User: The target is a winged helix-turn-helix transcriptional regulator from Pseudomonadota.

Target sequence: MRKRKIIGCVDEHGELHQGIPVFCRTKIHSPYGENWMQINQHFLEEFAARRDVGLEVYRVFMYLNARLDFHNIIRVPQVEIAKALGMRAPNVSRAVKKLVDLGILIPGPVASAWRLNPQAGWKGKVVDLREAQRQRLEIVK

Starting nanobody: QVQLVESGGGLVQAGGSLRLSCAASGFPIGENSTYWYRQAPGKEREWVAAITSGKSFTEYADSVKGRFTISRDNAKNTVYLQMNSLKPEDTAVYYCYVLPSTDYWGQGTQVTVSA

Structure prediction before any mutation:
Amino acid sequence: MRKRKIIGCVDEHGELHQGIPVFCRTKIHSPYGENWMQINQHFLEEFAARRDVGLEVYRVFMYLNARLDFHNIIRVPQVEIAKALGMRAPNVSRAVKKLVDLGILIPGPVASAWRLNPQAGWKGKVVDLREAQRQRLEIVK
Amino acid sequence: QVQLVESGGGLVQAGGSLRLSCAASGFPIGENSTYWYRQAPGKEREWVAAITSGKSFTEYADSVKGRFTISRDNAKNTVYLQMNSLKPEDTAVYYCYVLPSTDYWGQGTQVTVSA
Repeated sequence: MRKRKIIGCVDEHGELHQGIPVFCRTKIHSPYGENWMQINQHFLEEFAARRDVGLEVYRVFMYLNARLDFHNIIRVPQVEIAKALGMRAPNVSRAVKKLVDLGILIPGPVASAWRLNPQAGWKGKVVDLREAQRQRLEIVK
Repeated sequence: QVQLVESGGGLVQAGGSLRLSCAASGFPIGENSTYWYRQAPGKEREWVAAITSGKSFTEYADSVKGRFTISRDNAKNTVYLQMNSLKPEDTAVYYCYVLPSTDYWGQGTQVTVSA
């Protein structure tokens, strides 16, 4: 049985440096920068086809996805939604309630936050998505 | 008039149990999702458990999974939180929260778990 020791590395100029090399992958930079998320296309098709969802609910859904933080956190107060979308406060409240009733929004870790159900979409490390989808609050079909 | 009233808190030794109640008046609690949150001194209100409207799907924060059970009795217009195997870390004021057309919180009930 043969065992090799790493005793150094060669830099871009051909010089040997003694030590243990650290292998770092070059970070793949998206053309969108940090301003993108994954969306589940099957969810999107089913949601778009619903006959019980008003246009204002879809507008709020789109805005919340645009404001989605890492690990699906949504910290957008309803007053900010109302201002951004030009909607009256009662209509925002009803739209948020519809998204909650459908299971598209689920509780965040604290009272000031919601989460997007990972069954609908994801913003976070891809390796974490499988675990995030183990939560039991289902999207209503 | 719309109200939520929490009850059932108290002092209990570690390993003990309590059942919290969230009684609603002025609206049918079963047509809304209901959430339990808790707040320890100096911390934000943290989510504990949820029960959805309709089909009664439930979910729990990782810190309480397997120890706490949320349930609903529509005939009594009440949501319950059964808390078993209590730990000192569970000490907090517990609030129920319902999202009808406007946000409603209860006044809270204190749970204290002694070592």

Advisor: Every structure and every change in binding described here is a computed prediction, with no measurement behind it.

User: Numbering each chain sequentially, what does S33→Y in the binder's CDR1 do?

Advisor: This mutant is predicted to bind far more weakly than the starting design. The small S33 only grazes the target's V100 and D101, and with tyrosine there the binder cannot be placed reliably. A large ring may not fit where the serine sits.

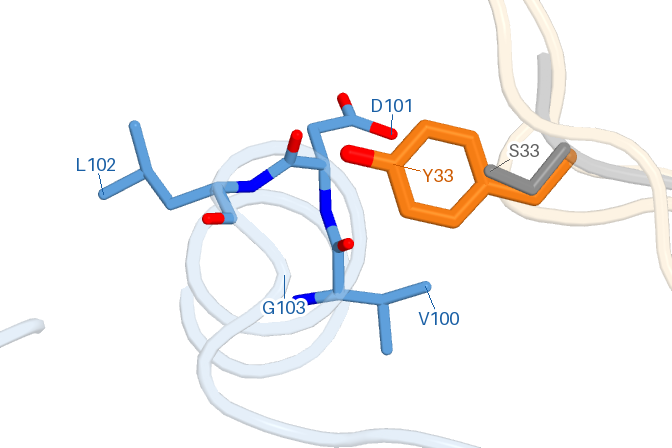
S33→Y is laid onto the starting pose, with the old side chain gray, the new one orange, and target residues V100, D101, L102 and G103 blue. The close-ups each come from a single predicted structure, whose polar contacts are dashed; the discussion ignores those that don't recur across predictions.

User: What about Y35→L, also in CDR1?

Advisor: Predicted binding is much worse. Y35 rests against the target's P107 and W114, whose rings are good partners for an aromatic side chain. The leucine mutant has no dependable bound structure, which suggests that being hydrophobic is not enough here.

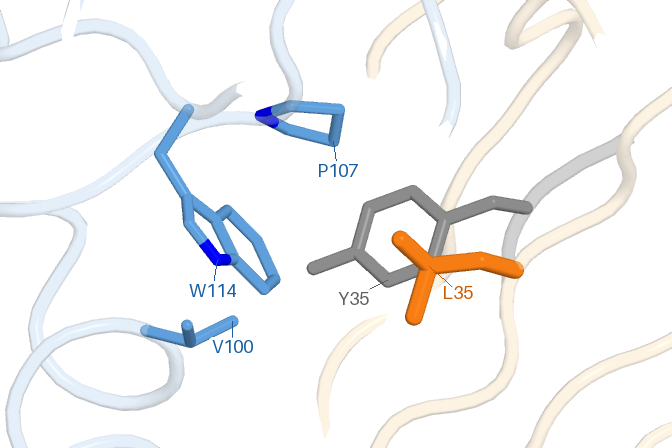
Y35→L is shown with target residues V100, P107 and W114.

User: How does T58→Q in CDR2 fare?

Advisor: It is predicted to bind far worse than the starting design. T58 makes only light contact with the target's R136 and L137, and the glutamine mutant's position on the target is uncertain. Such slight contacts do not explain so large a loss.

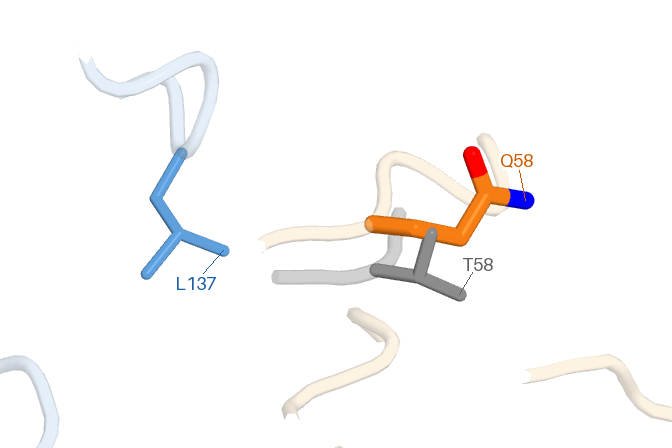
T58→Q appears beside the target's L137.

User: And T58→L at the same position?

Advisor: Again the prediction is for much weaker binding. Leucine might seem a natural partner for the target's L137, but no reliable complex emerges. Since both a polar and a nonpolar replacement lose, threonine's short, branched shape may be supporting the binder's own backbone.

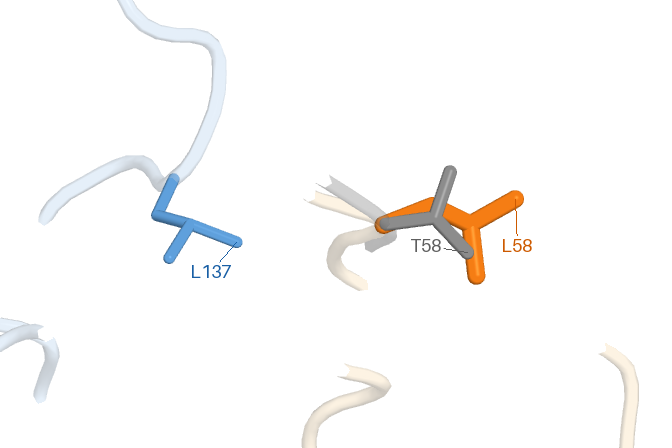
T58→L is overlaid on the starting pose near the target's L137.

User: Back in CDR1, what happens with Y35→E?

Advisor: The mutant is expected to bind far more weakly. It gives up the ring that lies against the target's P107 and W114, and its own contacts cannot be assigned with confidence. Burying a charged carboxylate on this nonpolar patch would probably be costly.

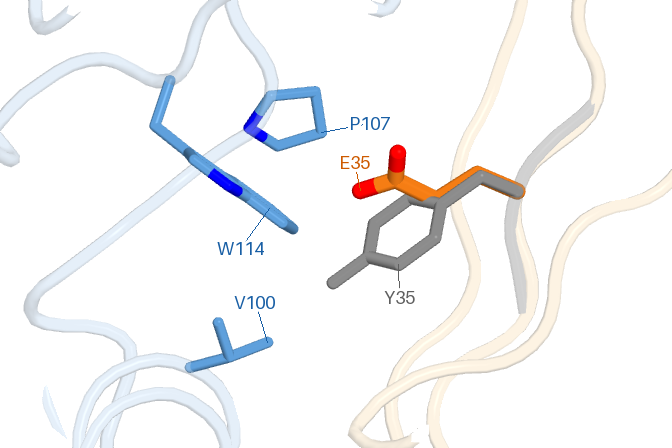
Y35→E is laid onto the starting pose among target residues V100, P107 and W114.

User: What does E59→Y in CDR2 do?

Advisor: It makes predicted binding much worse. E59 lies against the target's Q135 and L137 and hydrogen-bonds to the backbone of its R136. The tyrosine mutant finds no convincing placement, perhaps because a bulky ring cannot reproduce the carboxylate's approach to that backbone.

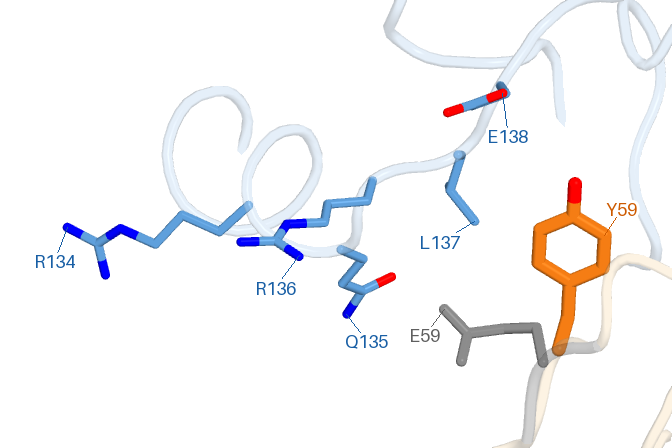
E59→Y is shown along the target stretch from R134 to E138.

User: How about Y35→V in CDR1?

Advisor: This mutant is also predicted to bind far worse, so the starting sequence remains the best design so far. No trustworthy bound structure is available, but valine is probably too short to cover the target's P107 and W114 as tyrosine does.

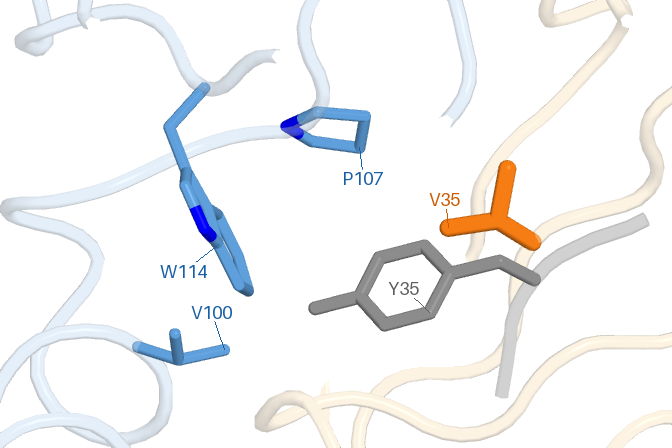
Y35→V appears with the target's V100, P107 and W114.

User: In CDR3, what is the effect of P100→F?

Advisor: The mutant is predicted to bind more tightly and becomes the best design so far. The binder's P100 only brushes the target's S93 and K97, and F100 only brushes K97, so direct contacts do not account for the gain. Removing proline's constraint on the backbone may let CDR3 settle more comfortably.

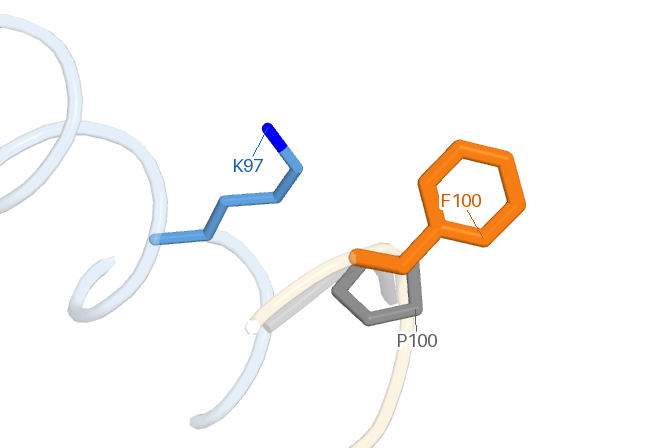
P100→F is shown next to the target's K97.

User: With F100 carried forward, what does Y97→V in CDR3 do?

Advisor: Binding is predicted to be far weaker than for the best design so far. The binder's Y97 has only glancing contact with the target's W114, yet valine leaves the complex poorly defined. The ring may help support neighboring binder residues, a role that its slight target contact would not reveal.

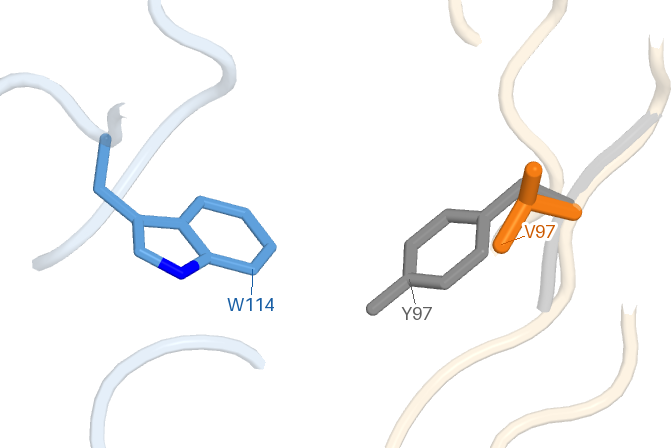
Y97→V is overlaid on the earlier design's pose beside the target's W114.

User: What about F57→R in CDR2?

Advisor: It is predicted to bind much worse. F57 leans against the target's E138, and although arginine could in principle form a salt bridge there, the mutant has no credible bound arrangement. The flat, nonpolar ring seems to offer something that an opposite charge does not replace.

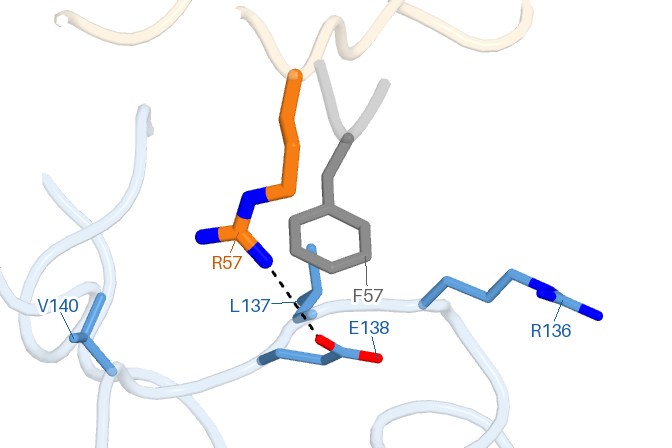
F57→R is shown with target residues R136, L137, E138 and V140.

User: How does Y35→M in CDR1 compare with the best design so far?

Advisor: Its predicted binding is far weaker. Methionine still lies against the target's P107 and W114, and the binder's L99 gains contact with target V96. However, binder R45 no longer nestles against target A111, and binder E59 loses both its contact with target Q135 and its hydrogen bond to the R136 backbone. Taken with the leucine, glutamate and valine mutants, this suggests that tyrosine's large, rigid ring helps seat the whole interface.

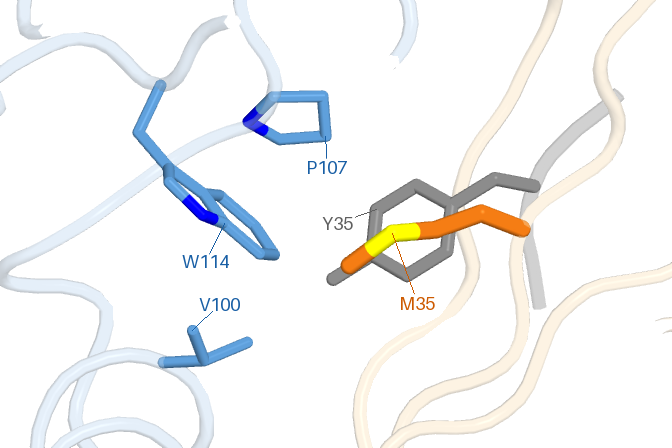
Y35→M appears among target residues V100, P107 and W114.

User: And F57→W in CDR2?

Advisor: This mutant is expected to bind far worse. The contact between F57 and the target's E138 gives way to an uncertain complex, even though tryptophan is also aromatic. Both tryptophan and arginine are longer than phenylalanine and carry polar nitrogen, so the site may prefer a compact, nonpolar ring.

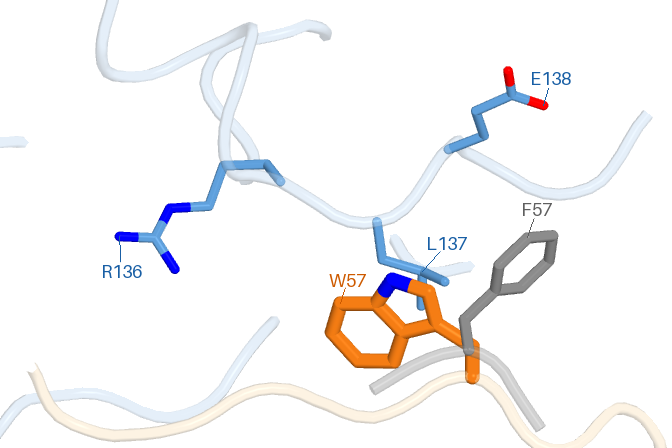
F57→W is shown beside the target's R136, L137 and E138.

User: What happens with N32→Q in CDR1?

Advisor: Predicted binding is about the same, and N32 is retained. Asparagine hydrogen-bonds to the target's K97, and glutamine does too. The flexible lysine can presumably accommodate a neutral amide of either length.

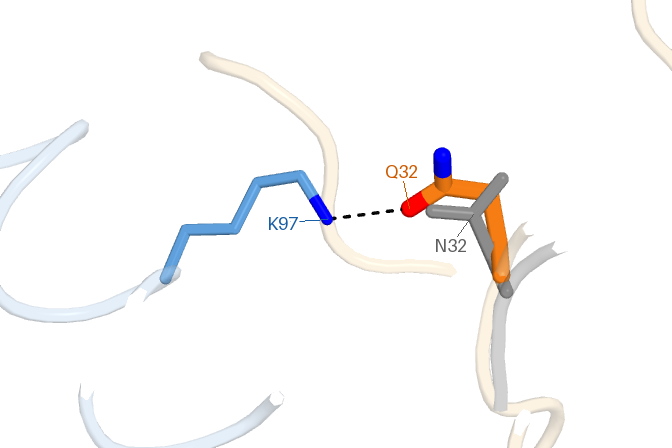
N32→Q appears with the target's K97.

User: What does E59→D in CDR2 do?

Advisor: It is predicted to bind better, so D59 joins F100 in the best design so far. Aspartate keeps the contacts with the target's Q135 and L137 and the hydrogen bond to its R136 backbone, and now also sits snugly against R136. Elsewhere, binder Y97 comes into closer contact with target W114. The shorter side chain may draw this target loop nearer while preserving the carboxylate that tyrosine lacks.

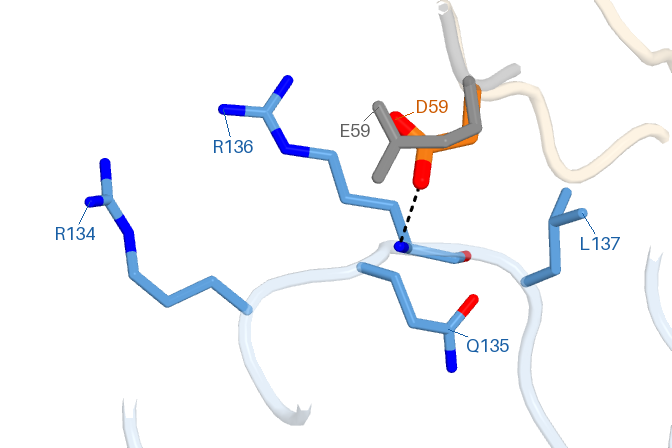
E59→D is shown with target residues R134, Q135, R136 and L137.

User: On that background, how does N32→D in CDR1 fare?

Advisor: The mutant is predicted to bind much more weakly. The hydrogen bond to the target's K97 becomes a salt bridge, but the new negative charge also sits close to the target's D101. Binder D59 loses its hydrogen bond to the target's R136 backbone, and binder Y97 loses its close contact with target W114. Repulsion from D101 plausibly outweighs the salt bridge and shifts the binder, a problem that neutral asparagine and glutamine avoid.

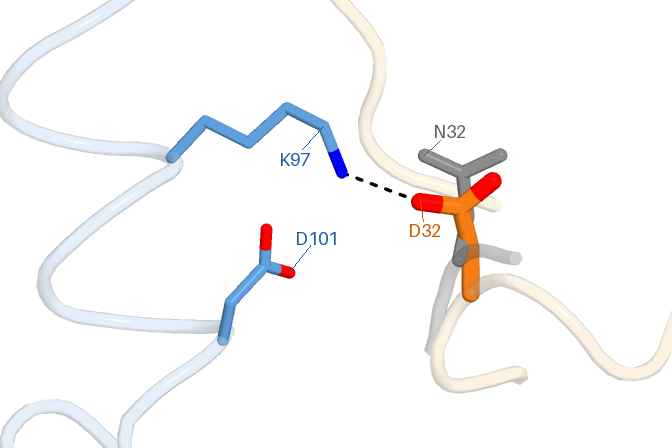
N32→D appears with the target's K97 and D101.

User: What about A50→G in CDR2?

Advisor: Predicted binding is worse, so alanine stays. The methyl group of A50 rests on the target's L137, which glycine hardly reaches. Losing this small hydrophobic contact is the likely cause, and glycine's extra flexibility may contribute.

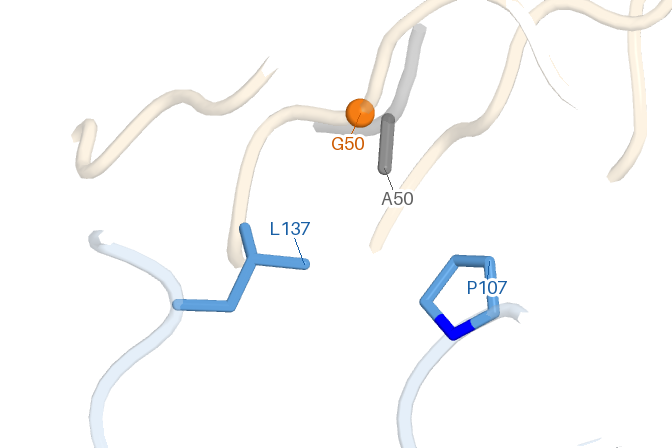
A50→G is shown with the target's P107 and L137.

User: In CDR3, what is the effect of F100→L?

Advisor: This mutant is predicted to bind more tightly than the best design so far and takes its place. Like phenylalanine, leucine only skims the target's K97, but the backbone of the neighboring binder residue L99 gains a hydrogen bond to that lysine. The benefit therefore looks indirect: leucine may allow a better loop shape than either rigid proline or bulkier phenylalanine.

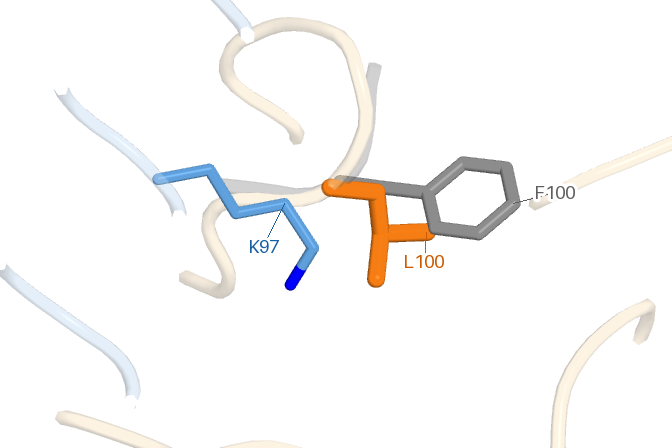
F100→L appears next to the target's K97.

User: Which design is best overall?

Advisor: The design carrying E59→D/P100→L, which is predicted to bind far better than the starting nanobody and has a confidently modelled interface.

Its sequence: QVQLVESGGGLVQAGGSLRLSCAASGFPIGENSTYWYRQAPGKEREWVAAITSGKSFTDYADSVKGRFTISRDNAKNTVYLQMNSLKPEDTAVYYCYVLLSTDYWGQGTQVTVSA

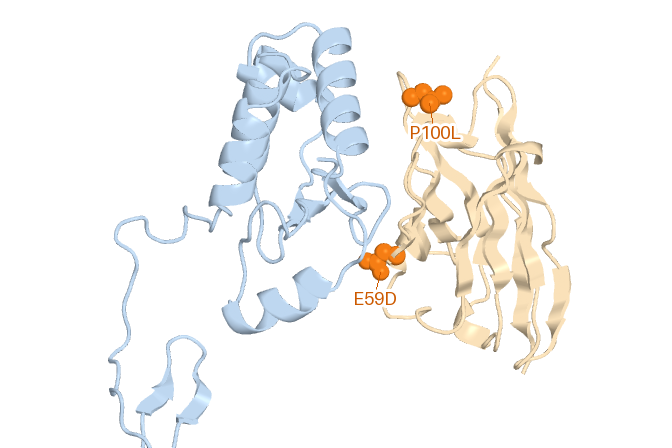
The whole final complex shows the target in pale blue and the binder in pale orange, with the side chains changed by E59→D/P100→L as orange spheres.

User: What does this target want from a binder?

Advisor: The predictions favor aromatic cover for the target's P107 and W114, supplied by binder Y35 with W47 and Y97 alongside. The binder's framework holds the target loop between those residues: Y37, R45 and W105 meet target A111, E44 meets target V110, and R45 and W47 form backbone hydrogen bonds with A111 and P109, respectively. No mutant tests these framework positions, so their importance is inferred from contacts alone.

Along the target's Q135 to E138, the predictions favor a short carboxylate at binder position 59, alanine's methyl at 50, phenylalanine at 57 and threonine at 58. Against the target helix, they favor a neutral amide at binder position 32 for target K97, and leucine at binder position 100, probably for loop shape. There, binder L99 lies against target K97 and V100, while the backbone of binder S101 hydrogen-bonds to target S93.

In the binder, the predictions argue against removing the rings at 35 or 97, adding a bulky ring at 33 or 59, lengthening the side chains at 57 or 58, and trimming 50 to glycine. They also argue against adding a charge just because an opposite one is near, as at 32, where the target's K97 has the acidic D101 beside it.